A binder for this site on the ESAT-6-like protein from an unclassified Paenibacillus faces a mixed chemical problem. It must cover a long, largely helical surface where leucines, isoleucines and aromatic rings lie beside charged and polar side chains. The starting design, a 93-residue minibinder, lays two helices along it. All structures here are models, and each effect on binding is computed, not measured.

Target sequence: MATSSEVYDAANQLDRIAGRLQQEADAFNRKRGSIVSAVKDLGDMSVDNDWSKAYSSMRSLVSELNKAVQNARRYGDQLLSQEQAQRRQRA

Starting binder: MSKKERKEKKQKIVEELVDPIQIFYNRYKALKSLGLDTKKAANIISKILNLALKLLDDDEFEEVMKRAKKIMKDDPELYEELEKKMKKAFKKR

Co-folded model of the target and the binder:
């Protein structure tokens, strides 16, 4: 059975991953202008749409991870409450 | 646009797409090490490879796949799954 401290540590690690993913998704999206410019002479309008879809998938992953962080912290709160109740019973 | 200019633009696109493949594979591995679902990260890499397929000529696309194989050499099952999808997409083009 995990402790509250272990659950909070995992949530914090996941929160850092989500933050880095957001930065990386935004960096990917900033390349969009230079790529679209590079291919304008090639005439492919579908590239912009496909780029947008990839970026949207990256943001969806970040959103999923942020929800997972919230859920993990809620679980940690529940464990902390149980641990504190057990400590009072033994004191 | 000259053939040389076209090839230089295509090679720049190769570098711009390989970079995020490396980045999102690193995040795929981080999620996997935490025992979390990796499907979305793998799908993101697949979408980047589809961009490469649309943007690049055959030789540059093959270069991207070769570099992706090197990036993913510690998870060859993921690479093989992506390669199968890309071979199917390549034949339909």
């Amino acid at each position: 059975m995990a402790t509250s401290s272990e659950v909070y540590d995992a949530a914090n690690q996941l929160d850092r991953i989500a933050g880095r993913l957001q930065q990386e998704a935004d960096a990917f999206n900033r390349k969009r202008g230079s790529i679209v410019s590079a291919v304008k002479d090639l005439g492919d309008m579908s590239v912009d749409n496909d780029w947008s879809k990839a970026y949207s998938s990256m943001r969806s992953l970040v959103s999923e991870l942020n929800k997972a962080v919230q859920n993990a912290r809620r679980y940690g709160d529940q464990l902390l409450s149980q641990e504190q109740a057990q400590r009072r019973q033994r004191a | 646009m000259s053939k040389k200019e076209r090839k230089e633009k295509k090679q720049k696109i190769v570098e711009e797409l390989v970079d995020p493949i490396q980045i999102f594979y690193n995040r795929y591995k981080a999620l996997k090490s935490l025992g979390l679902d990796t499907k979305k990260a793998a799908n993101i890499i697949s979408k980047i490879l589809n961009l490469a397929l649309k943007l690049l000529d055959d030789d540059e696309f093959e270069e991207v796949m070769k570099r992706a194989k090197k990036i993913m050499k510690d998870d060859p099952e993921l690479y093989e799954e992506l390669e199968k999808k890309m071979k199917k997409a390549f034949k339909k083009r």

Each design mutates the parent, the best binder so far, and is compared with it. Mutations are always in the binder, and residues of the target are labelled as such.

## Design 1: position 55

Leu55→Ile outperforms the starting design in silico. This second-helix residue keeps its contacts with target Val39 and Val47 but leaves target Ile35, while binder Arg6, Lys9 and Lys10 gain contact with target Leu42. Isoleucine branches closer to the backbone, which may let the binder seat differently. This design becomes the parent.

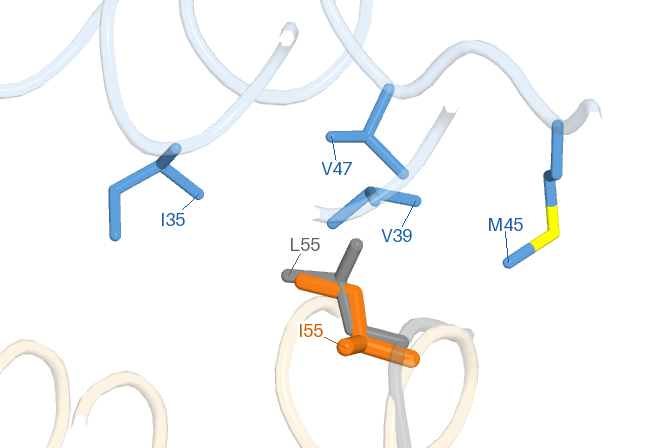
Leu55→Ile beside target Ile35, Val39, Met45 and Val47, with the old side chain gray, the new one orange and target residues blue. Dashes in these pictures mark polar contacts in a single prediction; the text goes by what most predictions agree on, which may be fewer bonds.

## Design 2: position 16

Glu16→Ile comes out behind in the prediction. On the first helix, glutamate forms a salt bridge and a backbone hydrogen bond with target Lys31. Isoleucine keeps only the packing on target Ile35, so losing the polar pairing probably explains the setback.

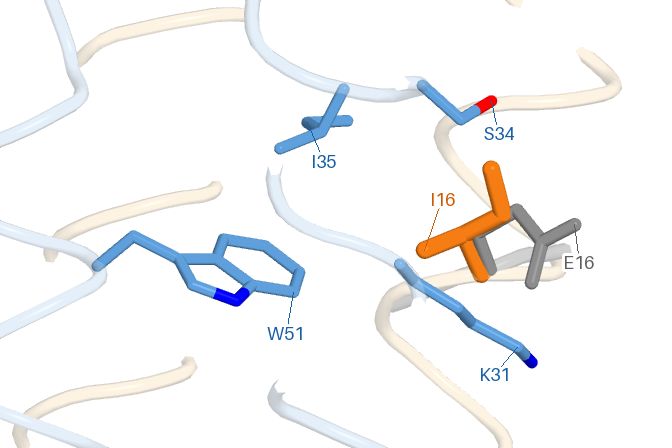
Glu16→Ile with target Lys31, Ser34, Ile35 and Trp51.

## Design 3: positions 17 and 24

Leu17→Ser/Phe24→Tyr is predicted to bind far more weakly, and the model cannot place the binder with confidence. In the parent's first helix, Leu17 rests on target Trp51, and Phe24 on target Leu21 and Met58. Both mutations bring hydroxyls to hydrophobic surfaces, and either could be responsible.

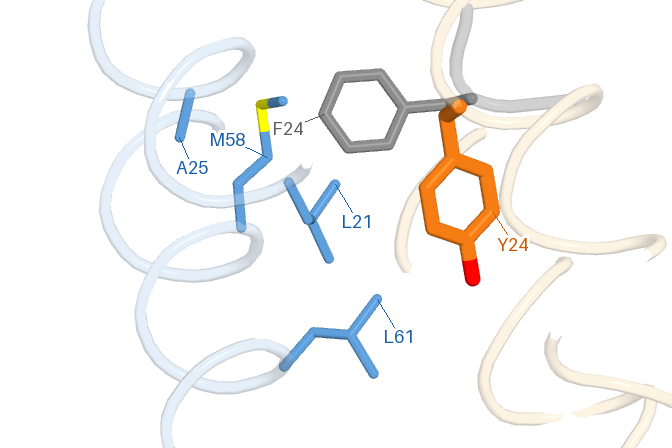
Phe24→Tyr among target Leu21, Ala25, Met58 and Leu61.

## Design 4: position 47

Lys47→Phe underperforms by a wide margin in silico. The ring retains this second-helix position's contact with target Ala54 but loses lysine's hydrogen bond to target Ser57. A rigid, nonpolar group may suit this partly polar spot poorly, though the contacts hardly explain so large a drop.

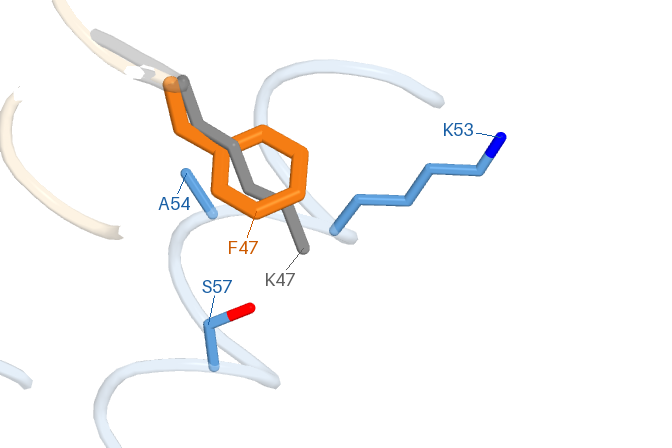
Lys47→Phe near target Lys53, Ala54 and Ser57.

## Design 5: positions 23 and 27

Ile23→Thr/Arg27→Gln is predicted to bind more tightly. Both sit on the first helix. Ile23 simply leans on target Glu24, whereas threonine also hydrogen-bonds to it. Arg27 forms a salt bridge with that glutamate but lies close to the like charge of target Arg20; neutral glutamine gives up the bridge and nestles against target Ile17, Arg20 and Leu21.

The new hydrogen bond and the relief of repulsion may both help, but this design cannot separate them. The pair is carried forward in the new parent.

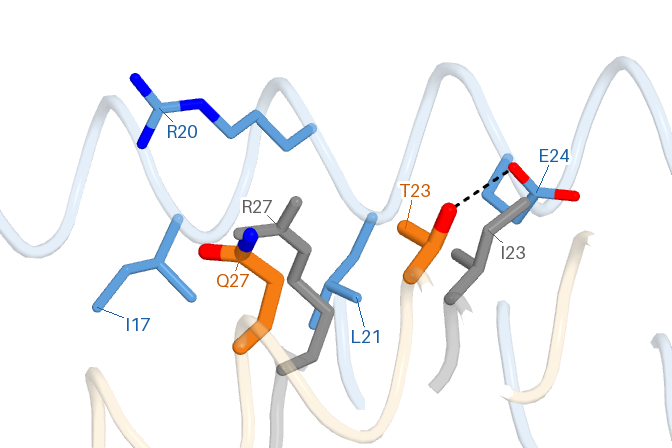
Ile23→Thr/Arg27→Gln facing target Ile17, Arg20, Leu21 and Glu24.

## Design 6: position 47

Lys47→Gln comes out level in the prediction. Like lysine, glutamine reaches target Ala54 and Ser57, and it hydrogen-bonds to the serine. Set beside the phenylalanine result, this suggests that flexibility and polarity matter more here than charge. The parent keeps lysine.

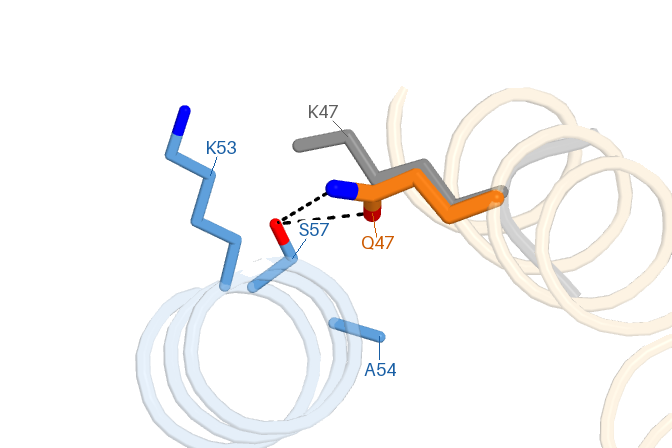
Lys47→Gln beside target Lys53, Ala54 and Ser57.

## Design 7: positions 23 and 27

Thr23→Ile/Gln27→Met falls far behind in the prediction, with no reliable binding arrangement. The mutations remove the hydroxyl that bonds to target Glu24 and the amide beside target Arg20. Earlier parents accommodated Ile23, which casts suspicion on methionine or on the combination.

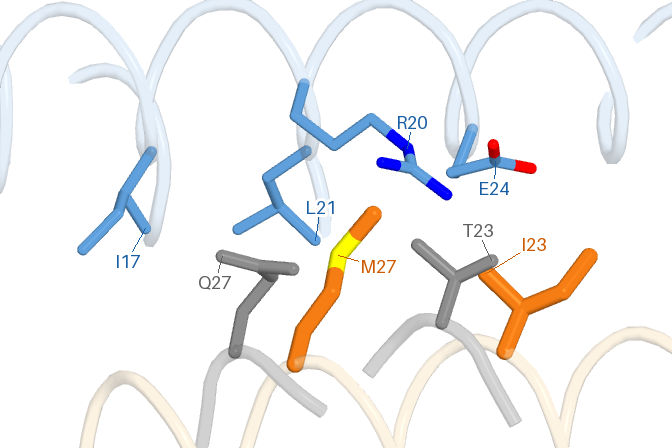
Thr23→Ile/Gln27→Met with target Ile17, Arg20, Leu21 and Glu24.

## Design 8: position 27

Gln27→Ile underperforms in silico. Isoleucine holds on to target Leu21 but misses target Ile17 and Arg20, and binder Thr23 loses its hydrogen bond to target Glu24. Being uncharged is apparently not enough: glutamine's reach and polar tip seem to suit this boundary between greasy and charged surface.

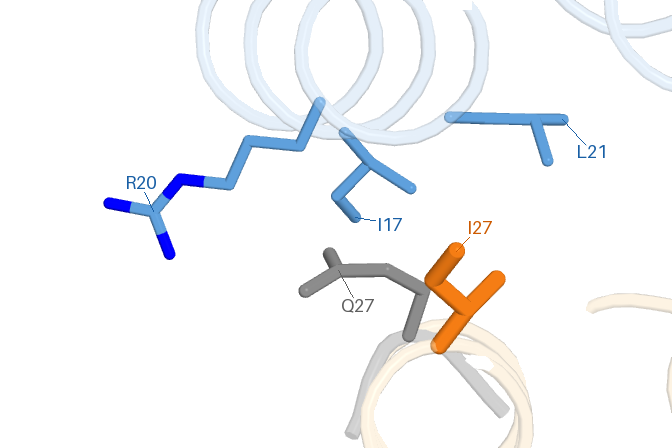
Gln27→Ile next to target Ile17, Arg20 and Leu21.

## Design 9: position 30

Ala30→Val is predicted to bind more weakly. Either side chain touches target Ile17 from the first helix, but with valine, neighbouring binder Leu31 loses contact with target Leu65. The extra bulk may prop the helices apart.

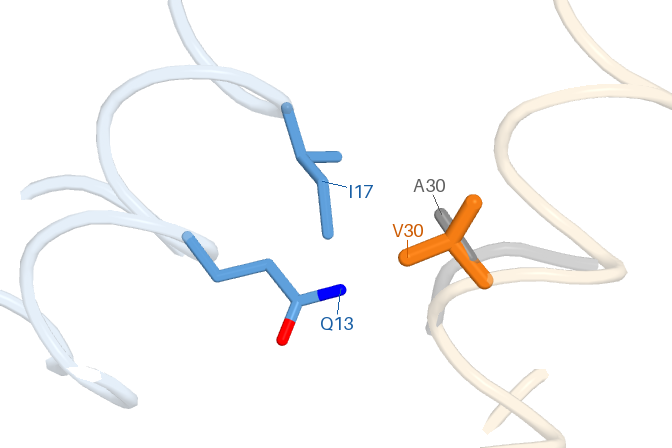
Ala30→Val near target Gln13 and Ile17.

## Design 10: positions 19 and 47

Asp19→Glu/Lys47→Gln performs about as well as the parent in silico. Asp19, on the first helix, only grazes target Glu24 and Lys31. The longer glutamate forms a salt bridge with the lysine but also approaches the like-charged Glu24, so attraction and repulsion may cancel. Gln47 again hydrogen-bonds to target Ser57. Neither mutation is kept.

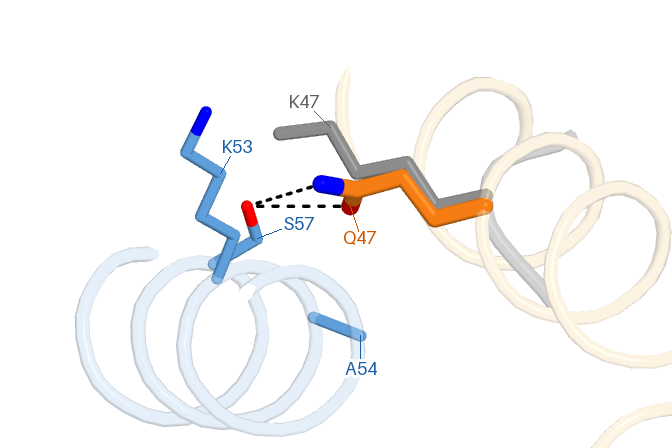
Lys47→Gln with target Lys53, Ala54 and Ser57.

## Design 11: position 10

Lys10→Thr leaves predicted binding essentially unchanged. Lysine, early in the first helix, touches target Leu42, while threonine finds no lasting partner. That contact seems to contribute little, and the parent stands.

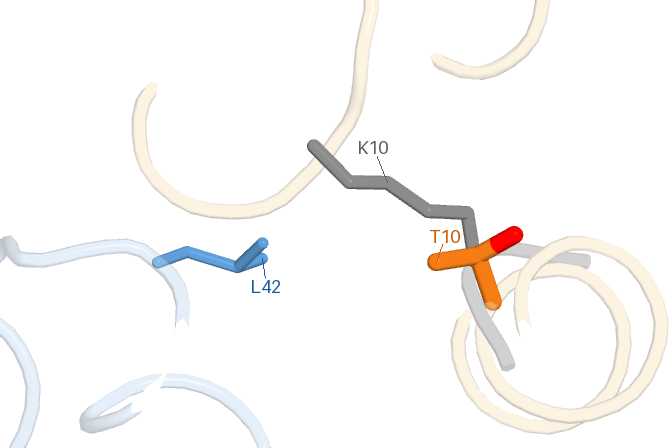
Lys10→Thr near target Leu42.

## Design 12: positions 1 and 31

Met1→Val/Leu31→Arg underperforms heavily in silico. Valine loses the terminal methionine's contacts with target Asp41 and Leu42. On the first helix, arginine trades leucine's packing on target Ile17 and Leu65 for contact with target Leu61 and a salt bridge to target Glu64. Binder Glu16 also loses its bonds to target Lys31. A charge may be costly amid this hydrophobic packing, although the mutations' shares are unknown.

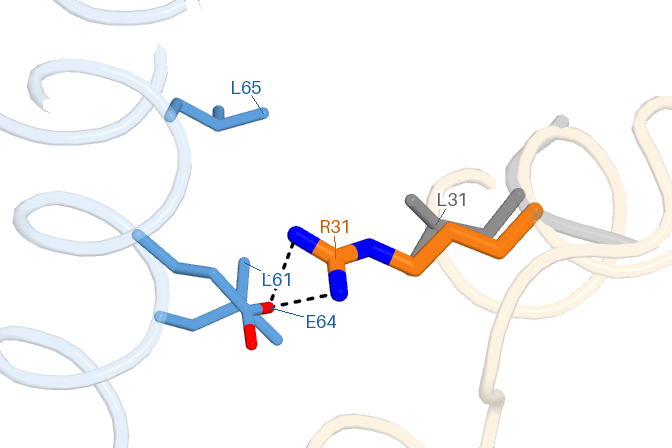
Leu31→Arg with target Leu61, Glu64 and Leu65, the old binder laid onto the new pose.

## Design 13: position 10

Lys10→Met ties with the parent in the prediction. Although long and hydrophobic, methionine does not settle on target Leu42 as lysine does. As with threonine, the position looks tolerant, and lysine stays.

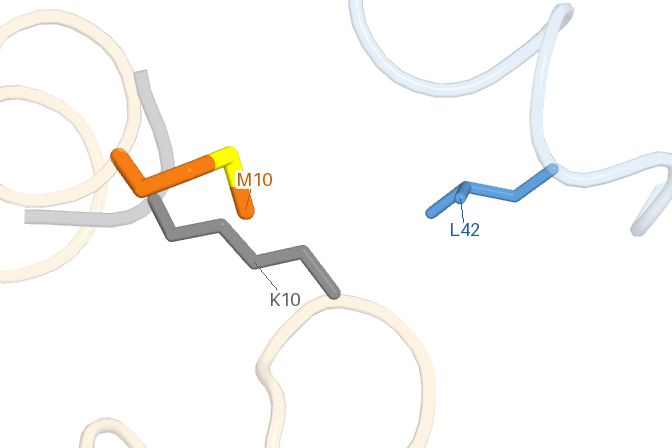
Lys10→Met beside target Leu42.

## Design 14: positions 1 and 20

Met1→Ser/Pro20→Met is predicted to bind much more weakly. Serine lets go of target Asp41 and Leu42. Pro20, within the first helix, fits against target Glu24 and Phe28; methionine keeps Phe28 and reaches target Lys31 and Trp51 instead. Meanwhile binder Leu17 loses target Trp51, and binder Glu16 and Thr23 lose hydrogen bonds. Methionine may crowd its neighbours or change the helix's shape, but the terminal mutation could also contribute.

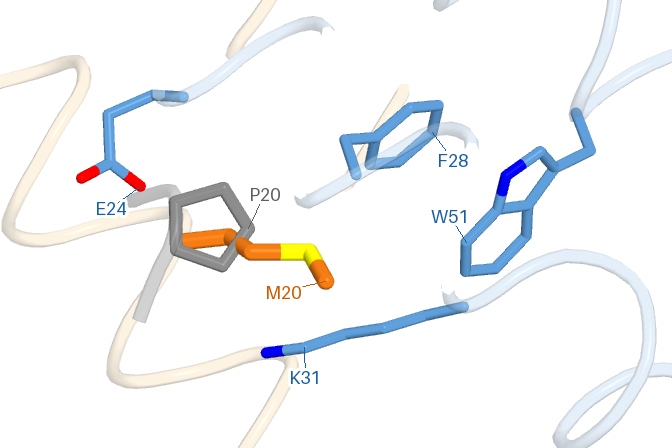
Pro20→Met among target Glu24, Phe28, Lys31 and Trp51.

## Design 15: positions 16 and 31

Glu16→Ser/Leu31→Phe comes out behind in the prediction. Serine still touches target Lys31 but forms neither the salt bridge nor the hydrogen bond. Phenylalanine keeps target Leu65 and exchanges target Ile17 for Leu14, while binder Gln27, Ala30 and Leu34 lose contacts. The outcome agrees with the earlier loss of Glu16, so the ring's own effect remains uncertain.

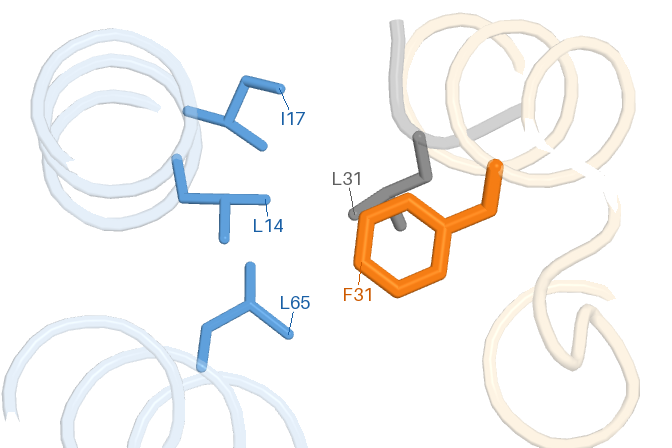
Leu31→Phe with target Leu14, Ile17 and Leu65.

## Design 16: positions 6 and 24

Arg6→Phe/Phe24→Leu roughly matches the parent in silico. Phe6, near the start of the first helix, loses arginine's hydrogen bond to the backbone of target Leu42 and only skims the surface. Leu24 retains target Leu21 but loses target Glu24 and Met58. The contacts do not explain why these losses cost so little. The parent is retained.

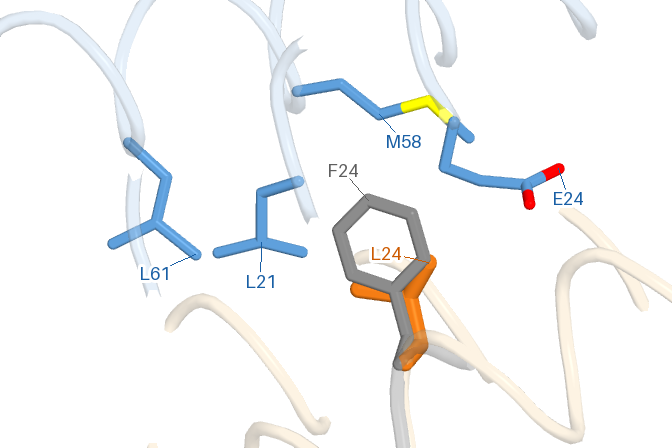
Phe24→Leu near target Leu21, Glu24, Met58 and Leu61.

## What this target wants from a binder

The best binder is design 5, carrying Ile23→Thr/Arg27→Gln/Leu55→Ile. It comes out far ahead of the starting design in the prediction, with a confidently modelled interface.

Final binder: MSKKERKEKKQKIVEELVDPIQTFYNQYKALKSLGLDTKKAANIISKILNLALKILDDDEFEEVMKRAKKIMKDDPELYEELEKKMKKAFKKR

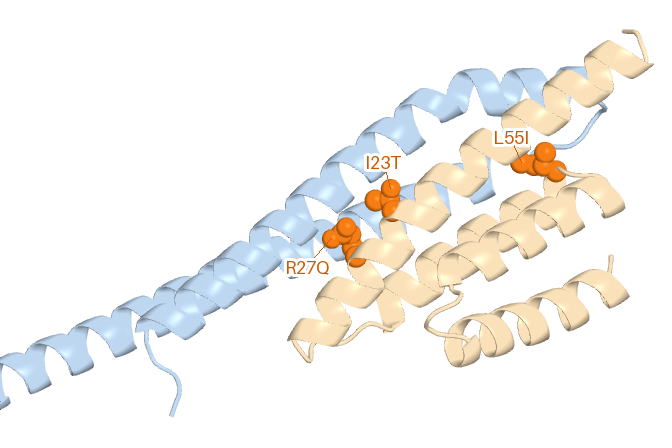
The final complex, with the target pale blue, the binder pale orange and the side chains that differ from the start as orange spheres.

The predictions favor hydrophobic packing along both binder helices: Leu17 on target Trp51, phenylalanine or perhaps leucine at 24 on target Leu21, Leu31 on target Ile17 and Leu65, and Ile55 on target Val39 and Val47. Binder Ile44, Ile48 and Leu51 extend this surface but are untested. Compact residues seem to suit binder position 30 and, less certainly, 20.

Beside the target's polar groups, the predictions favor matching partners: Glu16 for target Lys31, Thr23 together with Gln27 for target Glu24 and Arg20, and lysine or glutamine at 47 for target Ser57. Binder position 10 appears permissive.

They disfavor isoleucine at binder positions 16 and 27, phenylalanine at 47 and valine at 30. Paired mutations also caution against hydroxyls at 17 and 24, a charge at 31 and replacing Met1 or Pro20, without showing which change does the harm.